Engineer: What surface does this minibinder cover? The target is an NADH:ubiquinone oxidoreductase 30kDa subunit domain-containing protein from Desulfovibrionaceae.

Target: MFANEQAVSVDTLIPECQKRFDEGLRLVGVSVVELKKDDAFDLLYHFDKDLELSHLRLTVPRLEPVPSISGVYFPALLYENEIKDQFGVNFQNILIDFGCTLYLEPEVVKSPFCTFTYVKKEKGKEEA

Starting binder: QKLREQFDRRQLRRFLKRFYRFARRYMRRYKRSGGDDDDDDERAILLEFLEKFVEAYENGDEEEAVETLEEFYEKLAQ

Predicted structure:
């Protein structure tokens, strides 16, 4: 779709992000498209340098672990938290995981990754 | 330092505002008695940094808010 787009895999995502960081590109967005036919997600990472946009595209099965790029690009932590909250993408190692607090129904035990791991992991102290 | 280099000014202000909203929601959900600086809970460590960030941001001290994030980022990323 985008003229300056490169496909990556879970194994090459971080190295390709690191390369762009070292070249001085700024991360300006992360977006997601749900591919319902394939039970998968397309993750698009949007970069800018000197008003030139470029993109990395990662296509993953719904449950596949996706490494966080927030250790390379700090701004990604917000995009990744939002996408995890809204779509349930299985991001791993987000620098600051806000635990799906975008939704206002506290202590709701839903099947998504964030609600389960966030509200219930407290050894007898989770009472907000 | 490196965190500021990841943004232009407009992006930084937008990031700070959005980070602030996330921080306030998180703190509201996990708010505890003040003075809990114990290191035996990763959540308590995060809450301490978020409280410092939120105070700086609410006071309009953008420089201190960014410095707080940079300090936390260095501890987590490196």
């Amino acid at each position: 779709m985008f003229a300056n787009e490169q496909a990556v895999s879970v194994d090459t995502l971080i190295p390709e992000c690191q390369k762009r960081f070292d070249e001085g590109l700024r991360l300006v967005g992360v977006s997601v498209v749900e591919l319902k036919k394939d039970d998968a997600f397309d993750l698009l990472y949007h970069f800018d340098k000197d008003l030139e946009l470029s993109h990395l595209r990662l296509t993953v099965p719904r449950l596949e672990p996706v490494p966080s790029i927030s250790g390379v690009y700090f701004p990604a932590l917000l995009y990744e938290n939002e996408i995890k909250d809204q779509f349930g993408v299985n991001f791993q190692n987000i620098l600051i995981d806000f635990g799906c607090t975008l939704y206002l129904e506290p202590e709701v035990v839903k099947s998504p990754f964030c609600t389960f791991t966030y509200v219930k992991k407290e050894k007898g102290k989770e009472e907000a | 330092q490196k965190l500021r280099e990841q943004f232009d000014r407009r992006q930084l202000r937008r990031f700070l505002k959005r980070f602030y909203r996330f921080a306030r929601r998180y703190m509201r959900r996990y708010k505890r008695s003040g003075g809990d600086d114990d290191d035996d809970d990763e959540r308590a460590i995060l809450l301490e940094f978020l409280e410092k960030f939120v105070e700086a941001y609410e006071n309009g001290d953008e420089e201190e808010a960014v410095e707080t994030l940079e300090e936390f980022y260095e501890k987590l990323a490196q």

Analyst: A hydrophobic patch of target helix and loops: Phe74, Pro75, Leu77, Leu78, Leu95, Ile96 and Phe98, bordered by acidic Glu82. All structures and outcomes here come from prediction, not measurement. Each trial makes replacements in the incumbent, the best binder so far.

Engineer: What about arginine in place of both Tyr20, which has no stable contact, and Phe22, which touches target Leu78, Glu82 and Phe98?

Analyst: The pair ranks higher and is kept. Arg20 stays uninvolved, while Arg22 lies against target Phe98 and Leu102 and forms a salt bridge with Asp85. Its long stem and charged tip probably suit this hydrophobic patch's acidic edge.

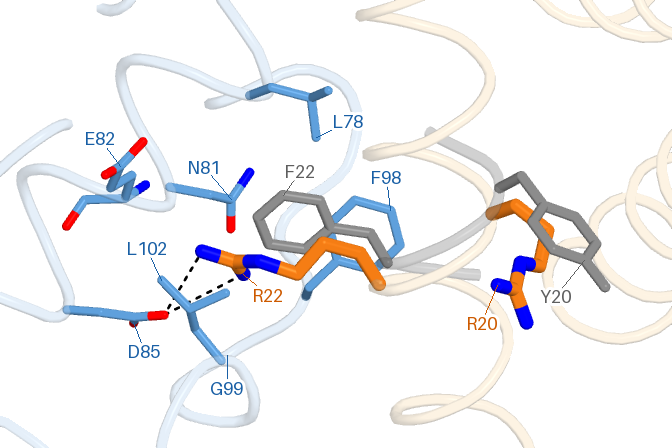
Arginine (orange) in place of Phe22 and Tyr20 (gray), with target Asp85, Phe98 and Leu102 (blue). These views use one predicted model apiece and draw its polar contacts as dashes; the text goes by what most predictions agree on, which may be fewer bonds.

Engineer: And valine in place of Leu3, glycine in place of Gln6, leucine in place of Phe15 and isoleucine in place of Phe19? The first three contact target Phe74; Phe19 meets target Leu77, Leu78, Ile96 and Phe98.

Analyst: That is predicted to bind far worse, with no reliable placement. Losing two central rings may leave the patch poorly filled.

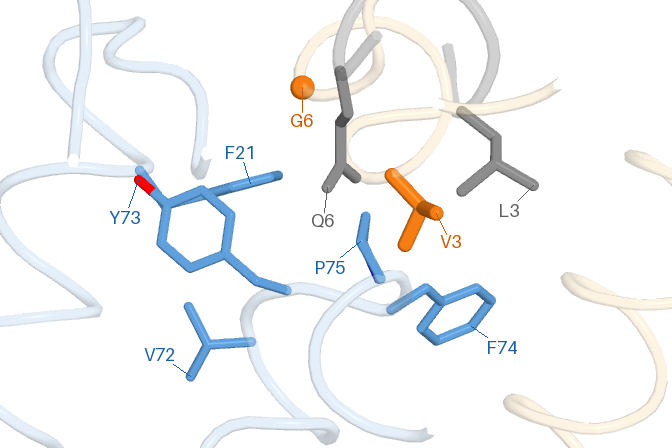
Glycine in place of Gln6 and valine in place of Leu3, with target Phe21, Phe74 and Pro75.

Engineer: Leucine in place of Phe15, which covers target Phe74, Pro75 and Leu78, with lysine in place of Arg22, the partner of target Asp85?

Analyst: It ranks far lower and has no dependable pose. Keeping hydrophobicity and charge apparently isn't enough, though either replacement could be responsible.

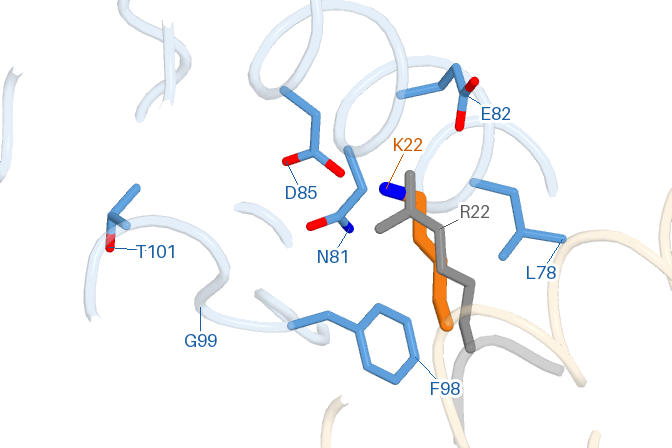
Lysine in place of Arg22, with target Glu82, Asp85 and Phe98.

Engineer: Asparagine in place of Asp40, leucine in place of Arg43 and tryptophan in place of Tyr73? Only binder Tyr73 has lasting contacts, with target Phe74 and Leu95.

Analyst: These are expected to help and carry forward. The binder shifts. Trp73 meets target Phe21 and Phe74 and hydrogen-bonds to Ser70's backbone, plausibly a good use of a broad ring with a donor. Leu43 reaches target Pro112, which Asn40 grazes, and binder Leu69 gains contact with target Phe74.

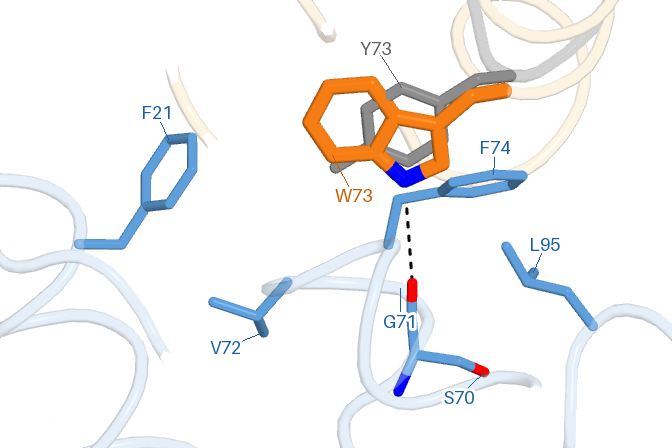
Tryptophan in place of Tyr73, the old binder overlaid on the new pose, with target Phe21, Ser70 and Phe74.

Engineer: Tryptophan in place of both Phe7 and Arg29, valine in place of Leu46 and serine in place of Ala77? On the target, Phe7 contacts Arg26 and Pro75, Arg29 brushes Thr101 and Tyr103, Leu46 meets Ile96 and Phe113, and Ala77 meets Gly71.

Analyst: They are predicted to destabilize the complex greatly. Trp7 retains target Pro75, but the pose moves, Val46 loses contact, and binder Gln6 and Gln11 lose hydrogen bonds. Valine may be too short, or Trp7 may displace its loop.

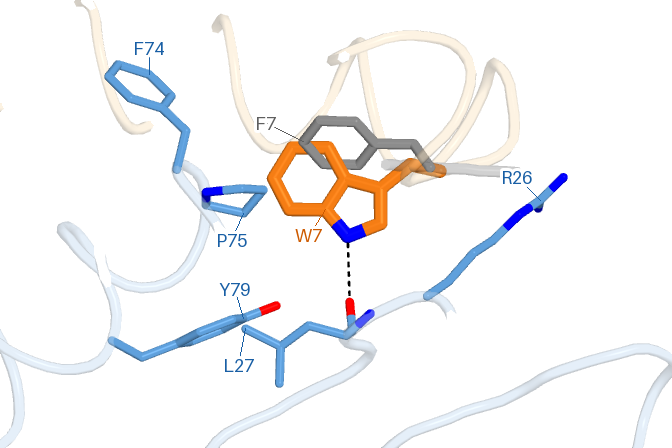
Tryptophan in place of Phe7, with target Arg26, Leu27 and Pro75.

Engineer: Tryptophan in place of Arg22, arginine in place of Tyr30 and methionine in place of Phe49? Arg22 pairs with target Asp85, Tyr30 contacts target Cys100 and Leu102, and Phe49 has no regular partner.

Analyst: Much less likely to bind, by the model. No clear pose emerges; the salt bridge that tryptophan cannot make is one suspect.

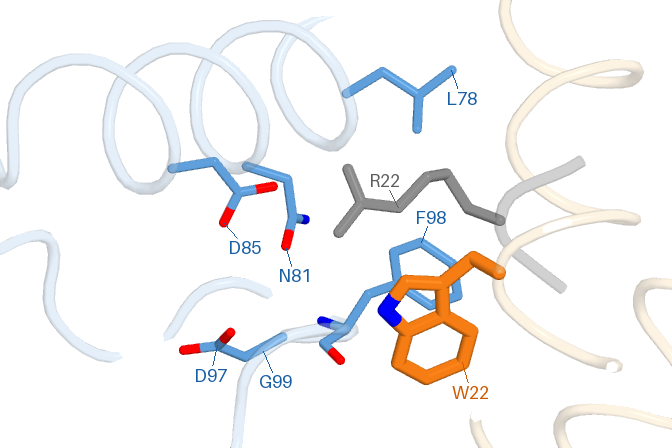
Tryptophan in place of Arg22, overlaid on the earlier pose, with target Asp85 and Phe98.

Engineer: Lysine in place of Phe19, at the patch's center, and leucine in place of Arg29, which skims target Thr101 and Tyr103?

Analyst: Expect that to hurt badly. The binder can't be placed reliably, probably because a charge among hydrophobic side chains is costly.

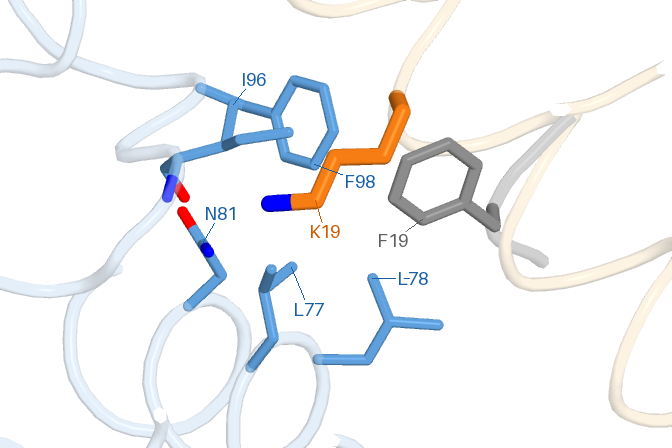
Lysine in place of Phe19, overlaid on the earlier pose, with target Leu77, Leu78, Ile96 and Phe98.

Engineer: Tyrosine in place of Phe7, glutamine in place of Arg22, asparagine in place of Tyr26 and glycine in place of Phe72? The first three contact target Pro75, Asp85 and Phe98 respectively; Phe72 currently has no firm contact.

Analyst: This trial ranks far lower. Gln22 and Asn26 still reach target Phe98, but the salt bridge disappears, and in the shifted pose binder Gln6 and Gln11 lose hydrogen bonds. Those polar losses may contribute.

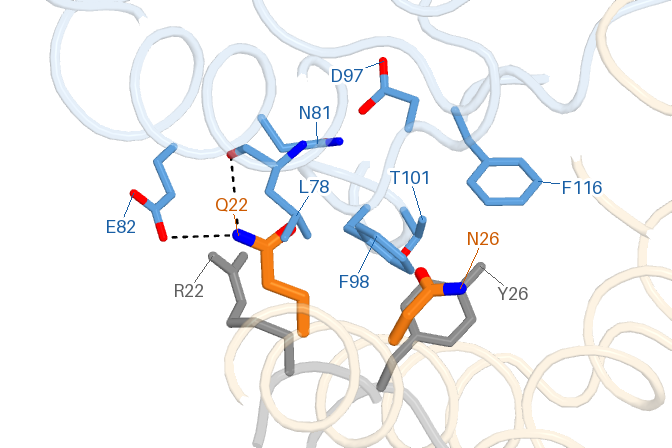
Glutamine in place of Arg22 and asparagine in place of Tyr26, with target Leu78 and Phe98.

Engineer: Valine in place of Leu3, lysine in place of Arg18, glutamate in place of Asp36 and arginine in place of Ala77? Leu3 touches target Phe74, Arg18 pairs with target Glu82, Asp36 is unengaged and Ala77 touches target Gly71.

Analyst: That is predicted to bind better and becomes the incumbent. Val3 and Lys18 keep those partners, and Glu36 stays free. Arg77 hydrogen-bonds to target Gly71's backbone, while binder Phe7 and Trp73 gain target Phe74 and Val72 respectively. A fuller grip on that stretch may explain it.

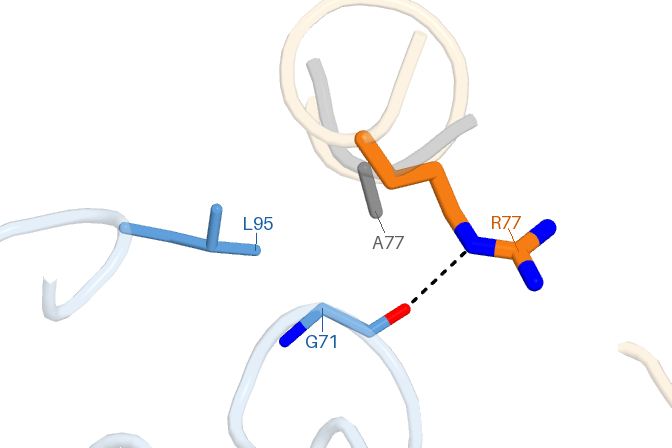
Arginine in place of Ala77, with target Gly71 and Leu95.

Engineer: Leucine in place of Phe7, phenylalanine in place of Leu50, lysine in place of Leu69 and methionine in place of Leu76? Phe7 and Leu69 contact target Phe74, Leu50 grazes target Ile96, and Leu76 covers target Leu95 and Ile96.

Analyst: Predicted binding is far worse, without a trustworthy pose. Disturbing the hydrophobic cover around target Phe74 is a plausible cause.

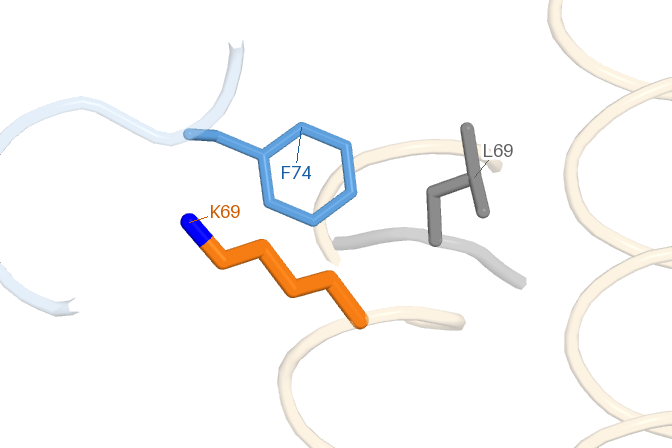
Lysine in place of Leu69, overlaid on the earlier pose, with target Phe74.

Engineer: Glutamate in place of Gln11, which brushes target Leu27, Val28 and Tyr79, and aspartate in place of the now unengaged Asn40?

Analyst: It ranks about level, so the incumbent stays. The pose shifts and Glu11 forms a salt bridge with target Arg26, perhaps only repaying the cost of shedding water.

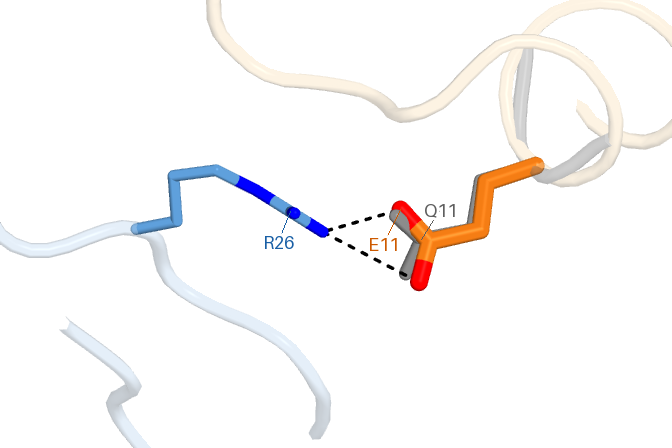
Glutamate in place of Gln11, the old binder overlaid on the new pose, with target Arg26.

Engineer: Tyrosine in place of both Phe19, on the hydrophobic center, and the free Asn40?

Analyst: That is expected to hurt greatly, and no convincing pose appears. The site around binder position 19 may not tolerate even an added hydroxyl.

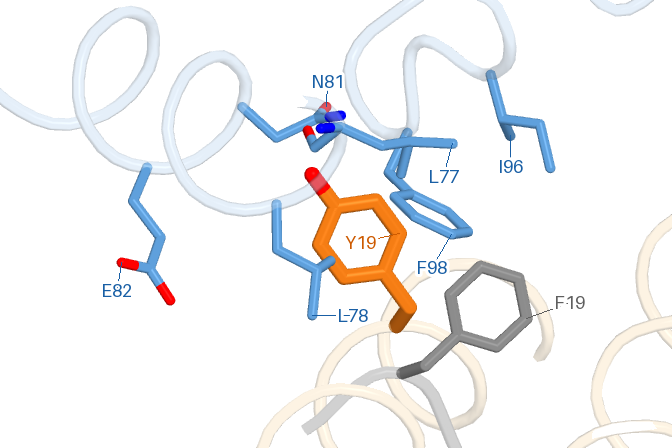
Tyrosine in place of Phe19, overlaid on the earlier pose, with target Leu77, Leu78, Ile96 and Phe98.

Engineer: Leucine in place of Lys18, isoleucine in place of Phe19 and phenylalanine in place of Leu46? Lys18 pairs with target Glu82; the others share target Ile96.

Analyst: By the model, binding is far less likely and placement uncertain. Leucine can't form the salt bridge, and the reshaped hydrophobic face may fit poorly.

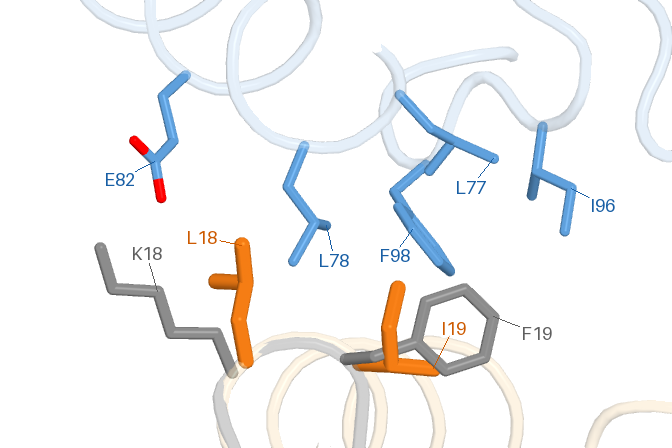
Isoleucine in place of Phe19 and leucine in place of Lys18, overlaid on the earlier pose, with target Leu78, Glu82 and Ile96.

Engineer: Threonine in place of Asp8, glutamate in place of Gln11, alanine in place of Ser33 and methionine in place of Phe72? Their target contacts are all glancing, including Arg26, Leu27, Val109 and Ile96 respectively.

Analyst: The set is predicted to stabilize the complex and is kept. In a shifted pose, Met72 lies against target Phe74 and Ile96, Glu11 pairs with target Arg26, and Thr8 and Ala33 remain marginal. Binder Gln6 trades contact with target Phe21 for a hydrogen bond to Arg26, and binder Leu43 and Trp73 gain target Leu102 and Tyr73 respectively. Since the earlier Glu11 trial was level, flexible methionine may matter, though nothing isolates it.

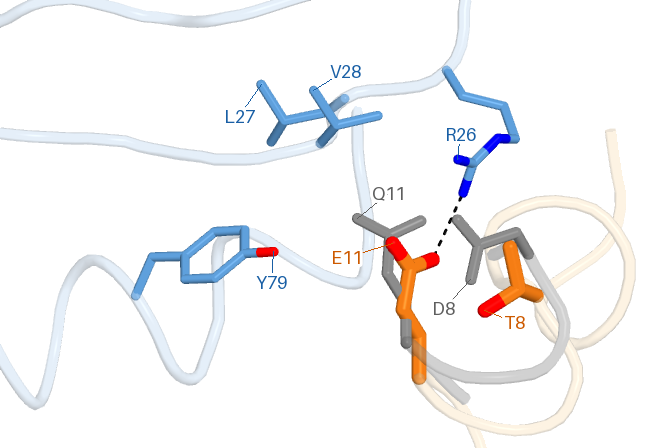
Glutamate in place of Gln11 and threonine in place of Asp8, with target Arg26, Leu27, Val28 and Tyr79.

Engineer: Asparagine in place of Asp38, serine in place of Leu43, lysine in place of Leu50 and valine in place of Arg77? Asp38 and Leu50 skim target Val119 and Ile96, Leu43 meets target Leu102, and Arg77 hydrogen-bonds to target Gly71.

Analyst: It ranks much lower. The binder moves, with Lys50 reaching target Phe98 and Val77 touching target Gly71 and Leu95 without that hydrogen bond. Asn38 and Ser43 disengage and binder Leu46 loses target Ile96, so the losses apparently dominate.

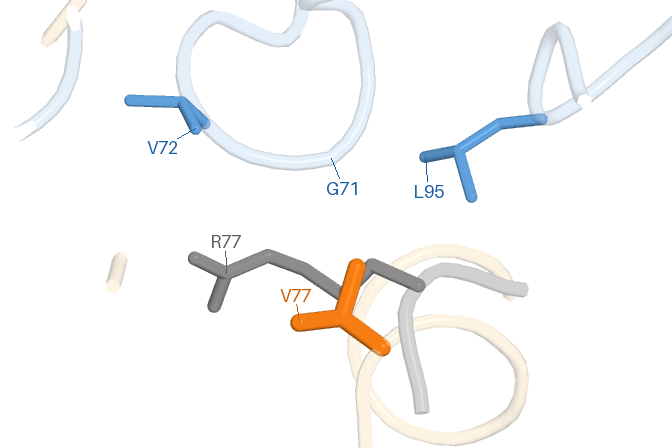
Valine in place of Arg77, with target Gly71, Val72 and Leu95.

Engineer: Valine in place of Phe7, glutamate in place of Asp38, isoleucine in place of Leu46 and alanine in place of Leu50? Phe7 covers target Phe74 and Pro75, Asp38 grazes target Val119, and both leucines adjoin target Ile96.

Analyst: The prediction is much worse binding, with no settled pose. Smaller or differently branched side chains may leave gaps.

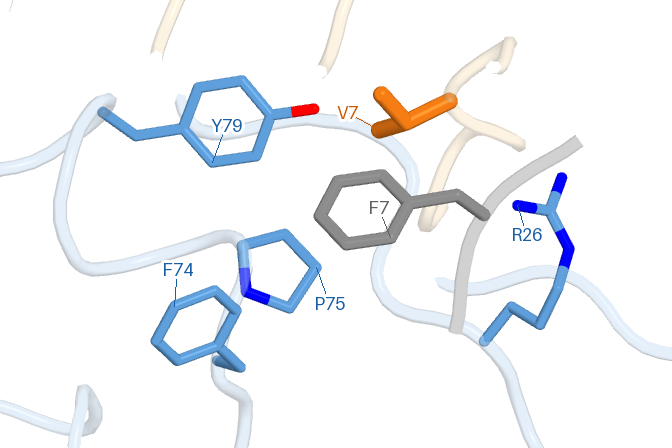
Valine in place of Phe7, overlaid on the earlier pose, with target Phe74 and Pro75.

Engineer: Threonine in place of Val3, leucine in place of Glu11, asparagine in place of Phe15 and aspartate in place of Tyr26? Val3 and Phe15 touch target Phe74, Glu11 pairs with target Arg26, and Tyr26 meets target Phe98.

Analyst: These are expected to hurt severely. No reliable pose results, probably because three hydrophobic contacts turn polar and a salt bridge goes.

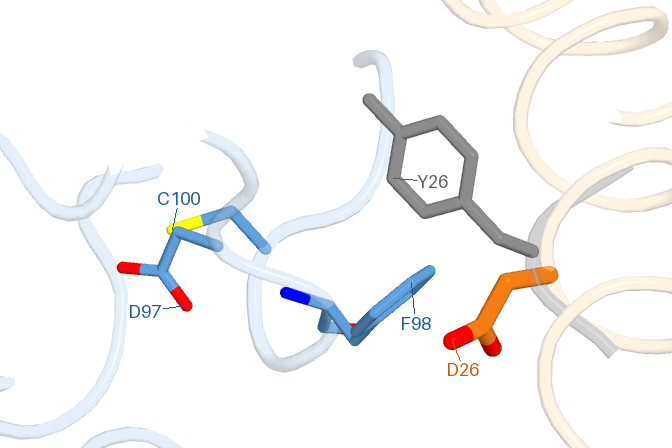
Aspartate in place of Tyr26, overlaid on the earlier pose, with target Asp97, Phe98 and Cys100.

Engineer: Which design is best overall?

Analyst: The incumbent, which ranks far higher than the start: QKVREQFTRRELRRFLKKFRRRARRYMRRYKRAGGEDDDNDELAILLEFLEKFVEAYENGDEEEAVETLEEMWEKLRQ

It carries Val3, Thr8, Glu11, Lys18, Arg20, Arg22, Ala33, Glu36, Asn40, Leu43, Met72, Trp73 and Arg77.

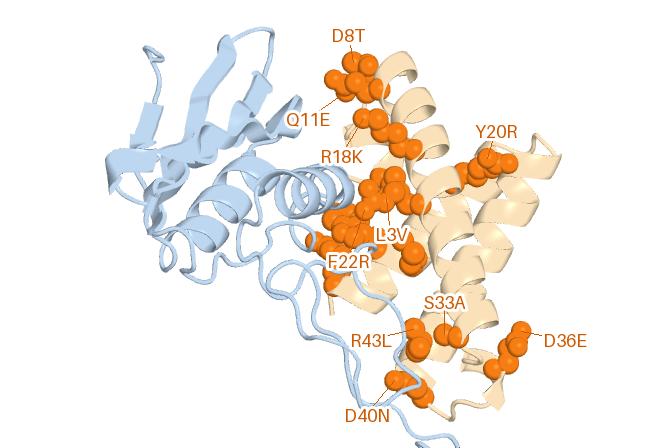
The final complex, with the target pale blue, the binder pale orange and side chains that differ from the start as orange spheres.

Engineer: So what does this target want?

Analyst: The predictions favor an aromatic center: binder Phe7 and Phe15 over target Phe74 and Pro75, and Phe19 against target Leu77, Leu78, Ile96 and Phe98. Around it, binder Val3, Leu46, Leu69, Met72 and Leu76 supply hydrophobic cover for target Phe74, Leu95 and Ile96, while binder Tyr26, Tyr30 and Leu43 cover target Phe98 and Leu102.

At the rim they favor complementary charges, with binder Glu11, Lys18 and Arg22 facing target Arg26, Glu82 and Asp85, and large hydrogen-bond donors, binder Trp73 and Arg77, reaching the target backbone at Ser70 and Gly71.

They disfavor shrinking the central rings, adding polarity to the hydrophobic face, or replacing Arg22. Every trial combined replacements, so each position's share remains an inference.